# Fitting a helical minibinder to a Daldinia NUDIX hydrolase domain-like protein

The chemical problem at this site is that greasy and charged groups share one surface. The target, a NUDIX hydrolase domain-like protein from Daldinia, presents tryptophans, tyrosines and valines alongside arginines, an aspartate and exposed strand backbone. A binder must cover nonpolar surface while compensating any polar groups it shuts away from water.

Every structure and outcome here is computed, by predicting the complex and scoring its interface, rather than measured.

Target sequence: MTTFVTCRRGCVHWGNRGAAGLLVYRYLTSGEVQMLLGLRAEQCDHPLTWATIGGAIENGESARQAMEREVMEEIGLNIREFLWPVGEVIDDHGGWSYITFVADPRKHFEISDLKLDTNEIKKVEWVTRKDLASRNLHPNFAAFVKDKLDIWVPPDVDPSVVHLYILNYGSGPMEI

Starting binder, 64 residues: MIDILIHALKALVDYYFGEKDYEKEDAFVDKFNQVRGDYRLGLSEEEALERLREILEEFLEEVK

A model of the two together, with the target as the first chain:
Amino acid sequence: MTTFVTCRRGCVHWGNRGAAGLLVYRYLTSGEVQMLLGLRAEQCDHPLTWATIGGAIENGESARQAMEREVMEEIGLNIREFLWPVGEVIDDHGGWSYITFVADPRKHFEISDLKLDTNEIKKVEWVTRKDLASRNLHPNFAAFVKDKLDIWVPPDVDPSVVHLYILNYGSGPMEI
Amino acid sequence: MIDILIHALKALVDYYFGEKDYEKEDAFVDKFNQVRGDYRLGLSEEEALERLREILEEFLEEVK
């Protein structure tokens, strides 16, 4: 059974085995980068805050298995089909850790294709760096934005450069 | 620039292997991601591009 745990820093976390989540980024045809975020539902801890998609690691799971399960449960996205890995970012609190899996699109998908578990996620949006400044972020994600975002999510690029990216989508995010 | 090029190379590998052989696709994706990681740790753009070219040559030989 998943429970709360106190880390070595004295903070209480949900998920005695740690937690894992997914951060997807993509380029728009303008060259601007967007990140896929979820608005946590009212009944969750830290309700109505924006964060990556994820949750607690269950008994017998790796962090990746937990992330893949939570993503399928919460937004109905098949990771193998739609995404490629980019990297893994560990936030180790001592006795509890959160792993963020960063990925970019293998295949185009629309938010309207997703199936949200509204008990967990109120909505999902593509969000730019500029938009992050105005959003109420989950504390752990806010820390990631401050310390890690520019390392793991690439900067905006010139529209001329993005053409190599977009030609591989077929009819993907060519709609600006 | 390196991130965009790596994405394009992933797409090329996926076009060929894709659902037919995820294991081979994953192996090339891992190689591309290693270059990206080294680039973040200070590998020069020129060195990163050379390593990406070498991986592309491996891919082209594999599909020959």

The binder's first helix lies against target W84, V161 and Y165, while its second runs from target R80 past P85 and V86 to W152. Each trial makes substitutions in the baseline, meaning the best binder so far, and is compared with it.

## The two helices and their rim

Trial 1 makes I4→M and R36→K. In the first helix, I4 rests against target Y27, V161 and Y165; in the second, R36 touches target V86 and hydrogen-bonds to the W152 backbone. Predicted binding is much weaker. The methionine trades target Y27 for V162, and the lysine keeps V86 but loses the hydrogen bond. Either loss could be responsible.

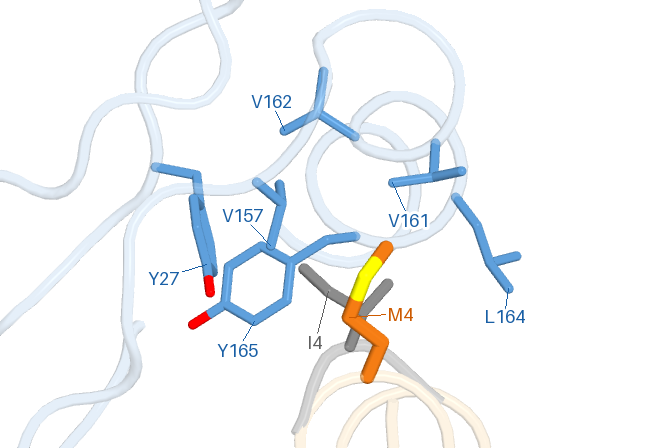
I4→M near target Y27, V161, V162 and Y165, with the old side chain gray, the new one orange and target residues blue. These views use one predicted model apiece and draw its polar contacts as dashes; only those that persist from model to model count as bonds in the text.

Trial 2 combines A8→Y, E19→R and D26→N. A8 in the first helix grazes target L164 and N168, loop residue E19 has no steady partner, and D26 in the second helix pairs with target R80. By the model, this variant is far less likely to bind. It sits differently, with Y8 on target T29, P159 and V162, R19 paired with target E110, and N26 against target K107. These contacts apparently cannot replace the original arrangement.

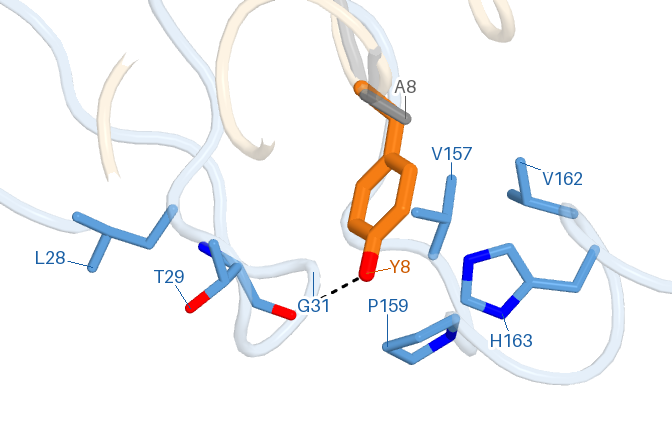
A8→Y near target T29, P159 and V162, with the old binder laid onto the new pose.

Trial 3 puts Y22→P and G37→T into the second helix. Y22 lies against target R80 and R106, while G37 makes no lasting contact. The modelled interaction gets stronger, and both substitutions enter the baseline. P22 only brushes target R80, but T37 now meets target W152 and binder L41 reaches I151, although binder R40 loses its hydrogen bond to the I151 backbone. Better coverage of this hydrophobic patch is a plausible reason, though the proline may contribute too.

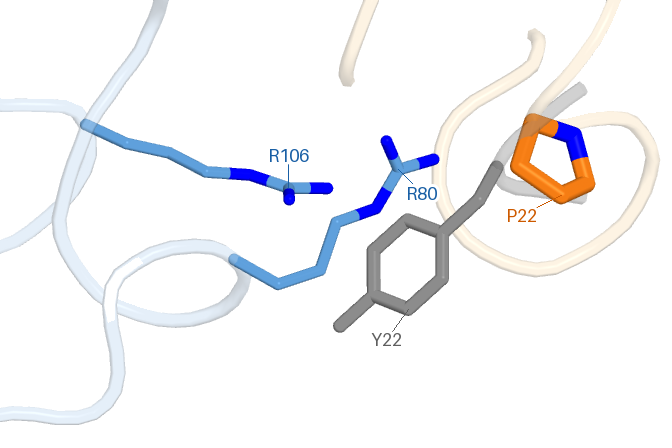
Y22→P beside target R80 and R106.

## The strand around target W84 and the W152 patch

Trial 4 makes K10→L, D14→A and N33→A. K10 and D14, in the first helix, both touch target W84 and form salt bridges with D104 and R106, respectively. K10 and the second helix's N33 hydrogen-bond to the target P85 backbone, and N33 also touches V86. The result is superior by the score, and all three are carried forward.

L10 keeps the contact with target W84, A33 rests on P85, and A14 hardly reaches the target. Binder D3 and R36 gain hydrogen bonds to target Y25. Polar groups pay to shed water, so leucine against the indole may be a better bargain than the former network, though no single substitution can take the credit.

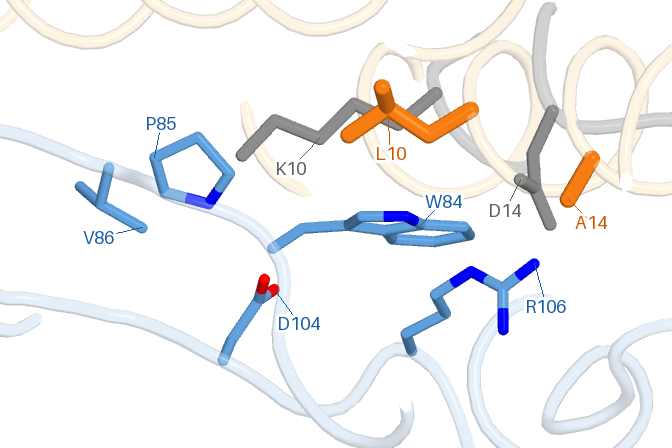
K10→L and D14→A with target W84, P85, D104 and R106.

Trial 5 tests L10→K and A14→D along with L41→Q. L10 sits on target W84, A14 skims W84 and R106, and L41 now leans on target W152. Predicted binding becomes far weaker. Both earlier salt bridges return, but binder D3 loses its bond to target Y25, and Q41 scarcely meets W152. This fits a preference for nonpolar cover on the tryptophans, although the two reversions cannot be separated from the glutamine.

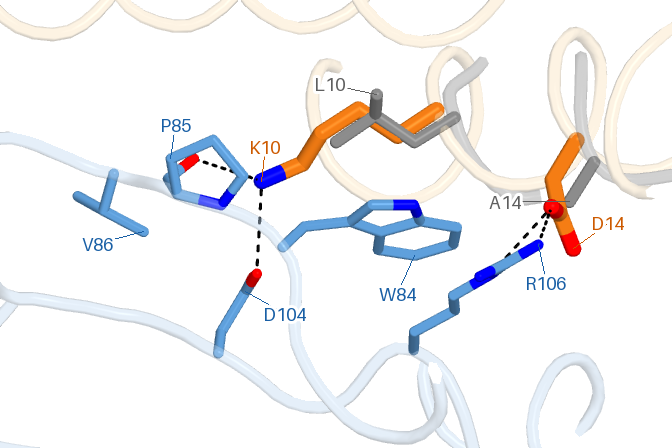
L10→K and A14→D with target W84, P85, D104 and R106.

Trial 6 introduces R40→K and L41→K in the second helix. R40 spreads over target V86, I151 and W152, hydrogen-bonding to target Y25 and the W152 backbone; L41 also touches W152. The variant is markedly inferior by the score. Both lysines still reach the tryptophan, but K40 makes neither hydrogen bond, and binder T37 loses its hold on the ring. Positive charge alone probably cannot replace a flat guanidinium with several donors, and losing the leucine may add to the cost.

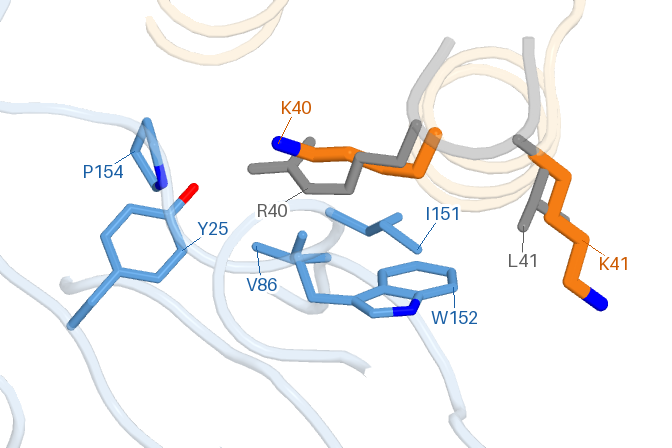
R40→K and L41→K near target Y25, V86, I151 and W152.

## The aromatic cluster and the neighbouring strand

Trial 7 pairs H7→V with Y15→L in the first helix. H7 nestles among target W84, Y165 and Y169 and hydrogen-bonds to the P105 backbone, whereas Y15 has no regular partner. The modelled interaction gets much weaker. The binder shifts, leaving V7 against only target D104 and L15 just grazing M174. Valine seems too short to span the aromatic cluster, and its side chain cannot hydrogen-bond.

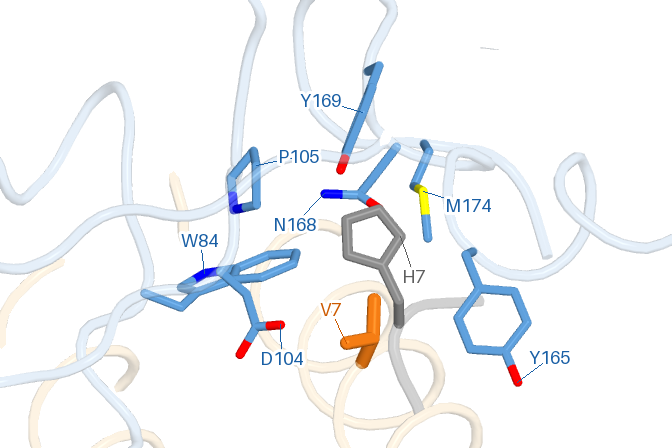
H7→V among target W84, D104, P105, Y165 and Y169.

Trial 8 makes D3→W, A33→L and T37→Y. D3 hydrogen-bonds to target Y25 while sitting near the like-charged D104. A33 touches target P85, and T37 meets target W152 and bonds to the V86 backbone. The model makes this design much less likely to bind. It finds no reliable placement, so contacts cannot explain the result. Three larger side chains may simply crowd the interface.

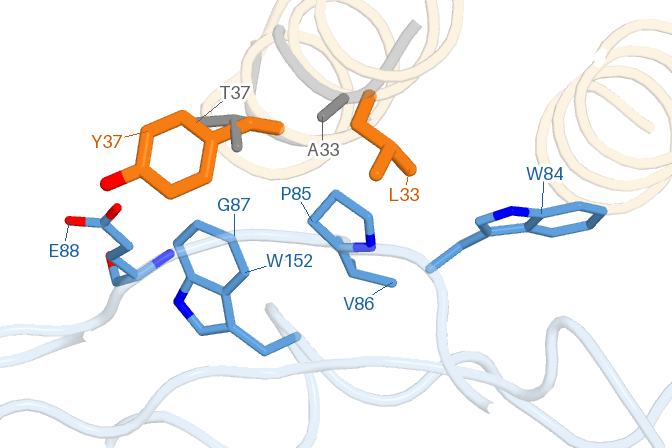
T37→Y and A33→L near target P85, V86 and W152, with the variant laid onto the earlier pose.

Trial 9 brings together H7→A, L10→V and R36→A. H7 and L10 share target W84, while R36 touches target V86, pairs with D104 and hydrogen-bonds to target Y25 and the P85 backbone. Predicted binding is far weaker, and the binder's position becomes uncertain. Shortening all three presumably removes support from both helices at once.

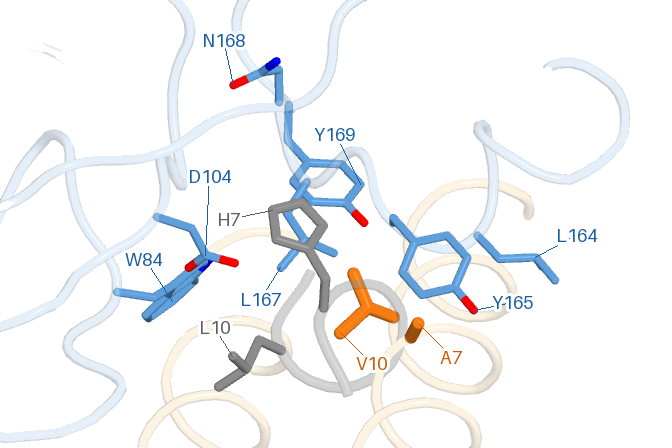
H7→A and L10→V with target W84, D104, Y165 and Y169.

Trial 10 tries I4→T and L10→I, where I4 contacts target Y27, V161 and Y165, and L10 covers target W84. By the score, the pair is greatly inferior. No dependable pose emerges. Threonine would put a hydroxyl into a largely nonpolar patch, and isoleucine branches closer to the backbone than leucine, but both explanations are conjecture.

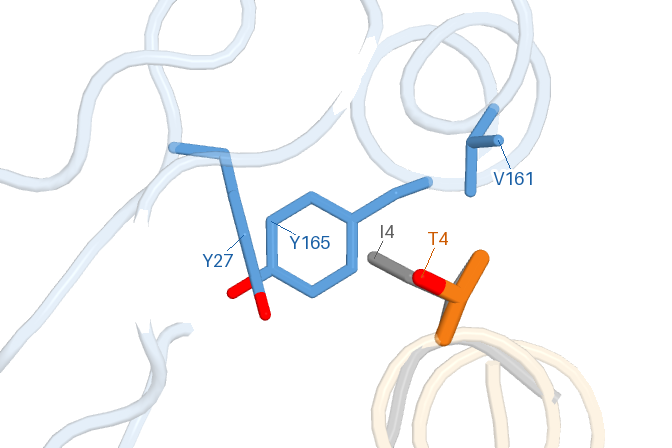
I4→T near target Y27, V161 and Y165, with the variant laid onto the earlier pose.

Trial 11 makes M1→R and L10→R. The terminal M1 has no stable contact in the baseline, and L10 lies on target W84. The modelled interaction becomes much weaker. R1 stays unengaged, while R10 keeps W84 and forms a salt bridge with target D104. The binder shifts, separating its D3 from target Y25 and its I4 from V161. As with lysine, an ion pair from position 10 appears not to repay what it disturbs.

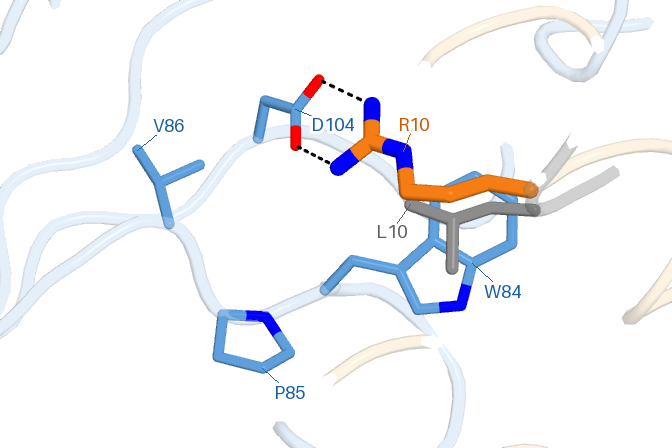
L10→R beside target W84 and D104.

Trial 12 combines A11→R and A33→I. A11, in the first helix, lightly brushes target W84 and N168, and A33 sits on target P85. This binder is far less likely to bind, according to the model. R11 reaches target Y169 and the L167 backbone, and I33 retains P85. However, binder D26, V29 and R36 lose their links to target R80, P85 and Y25, respectively, suggesting that the added bulk unseats the second helix.

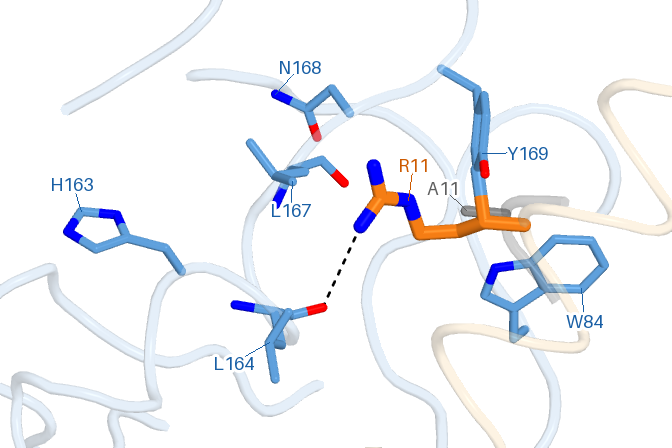
A11→R near target W84, L167, N168 and Y169.

Trial 13 makes I4→M, Y15→A and L41→F. I4 occupies the patch of target Y27, V161 and Y165, Y15 has no steady contact, and L41 meets target W152. Predicted binding is weaker. M4 keeps all three partners and adds target V162, F41 stays on W152, and A15 remains free, but binder H7 loses target W84. Larger hydrophobic residues at the ends may disturb the fit in the middle.

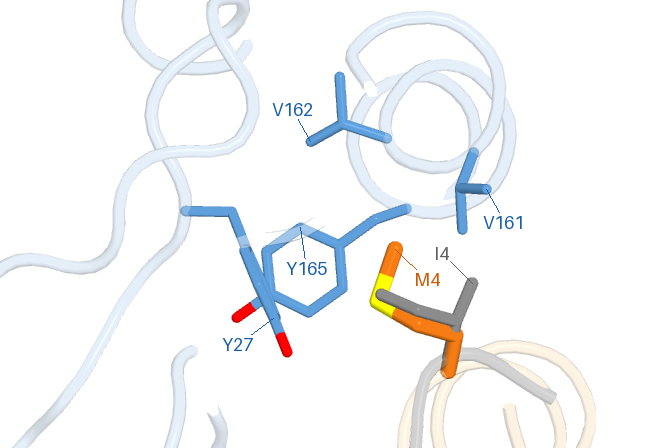
I4→M against target Y27, V161, V162 and Y165.

Trial 14 tests H7→L with R36→K. H7 spans the aromatic cluster, and R36 links target Y25, P85, V86 and D104. The design proves far inferior by the score. L7 holds only target W84, and K36 retains V86 and the salt bridge but neither hydrogen bond. Hydrophobicity and charge apparently supply only part of what these two positions need.

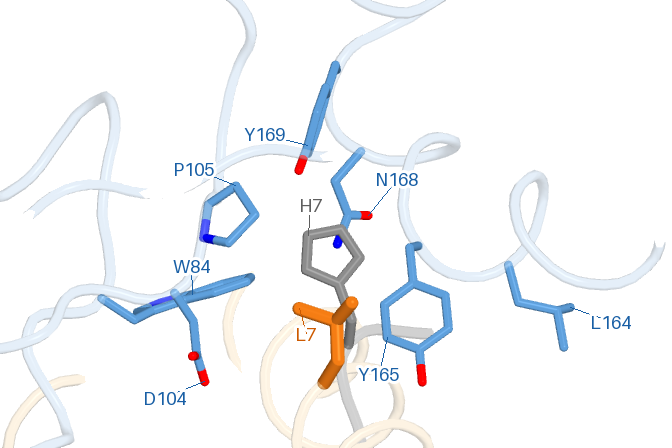
H7→L among target W84, P105, Y165 and Y169.

Trial 15 introduces H7→Y, Y15→A and D26→N. H7 touches target W84, Y165 and Y169, Y15 lacks a consistent partner, and D26 pairs with target R80. Predicted binding is about the same, so the baseline stays. Y7 lies against target Y165 and D104, hydrogen-bonds to D104, and bonds through its backbone to target N168. Neither A15 nor N26 holds a contact. A polar aromatic ring seems able to stand in for histidine, and the D26 salt bridge looks dispensable, unless opposing effects cancel.

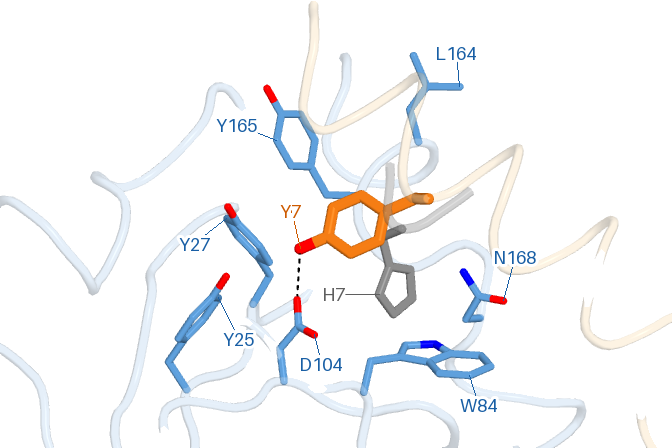
H7→Y with target W84, D104, Y165 and N168.

## The arginine rim and the tyrosine patch

Trial 16 makes P22→R, A33→N and T37→D. P22 grazes target R80, A33 touches target P85, and T37 engages target V86 and W152. The modelled interaction is essentially unchanged, and the substitutions are not kept. R22 lies against target R80 and R106 despite their like charge, bonding to the R80 backbone. N33 recovers its bond to the target P85 backbone, while D37 disengages. Gains and losses may balance, or these positions may simply be permissive.

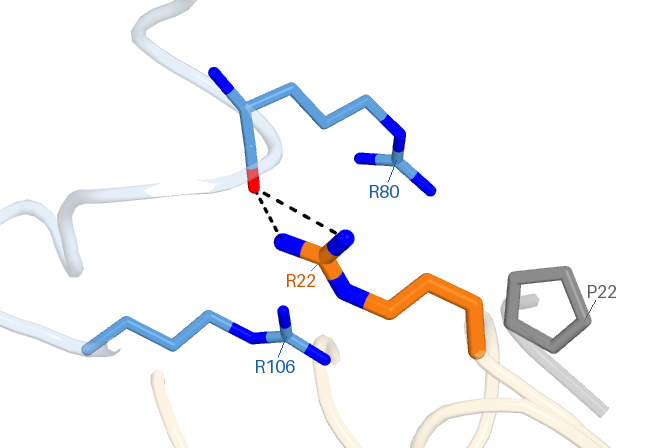
P22→R beside target R80 and R106.

Trial 17 combines I4→V, H7→Q and L10→I along one face of the first helix. I4 meets target Y27, V161 and Y165, H7 fills the aromatic cluster, and L10 covers target W84. By the model, binding is much less likely. There is no trustworthy pose to inspect, but reshaping three successive turns plausibly spoils their joint fit.

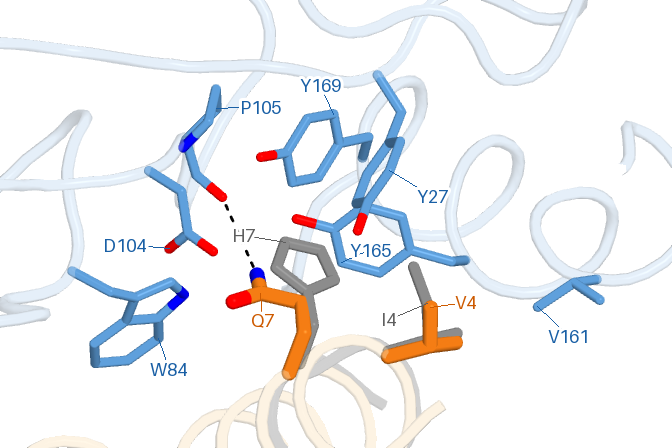
H7→Q and I4→V near target Y27, W84, V161 and Y165.

## The whole interface

The best design comes from trial 4 and carries K10→L, D14→A, Y22→P, N33→A and G37→T. Its predicted binding is much stronger than the starting binder's, and its interface is modelled with confidence.

Final binder: MIDILIHALLALVAYYFGEKDPEKEDAFVDKFAQVRTDYRLGLSEEEALERLREILEEFLEEVK

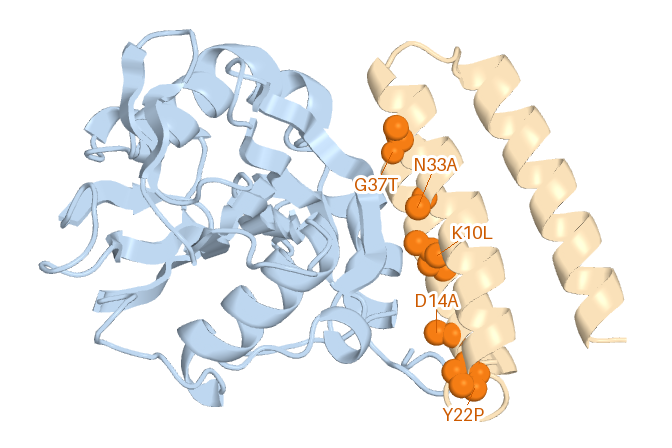
The final complex, with the target pale blue, the binder pale orange and side chains that differ from the start as orange spheres.

On the binder's first helix, the predictions favor isoleucine at 4 against target Y27, V161 and Y165, a hydrogen-bonding ring such as histidine or tyrosine at 7, and leucine at 10 over target W84. On the second, they favor arginines at 36 and 40, which bond to target Y25 and exposed backbone, and leucine at 41 on target W152. Binder positions 22, 26 and 37 appear more adaptable, and 33 accepts alanine or asparagine.

The predictions argue against lysine in place of those arginines, charge or beta branching at 10, aliphatic residues at 7, and bulky side chains at 8, 11 or 33. Because substitutions always come in groups, each preference is an inference. Taken together, they favor snug cover of the target's aromatic rings and an intact arginine hydrogen-bond network over additional salt bridges.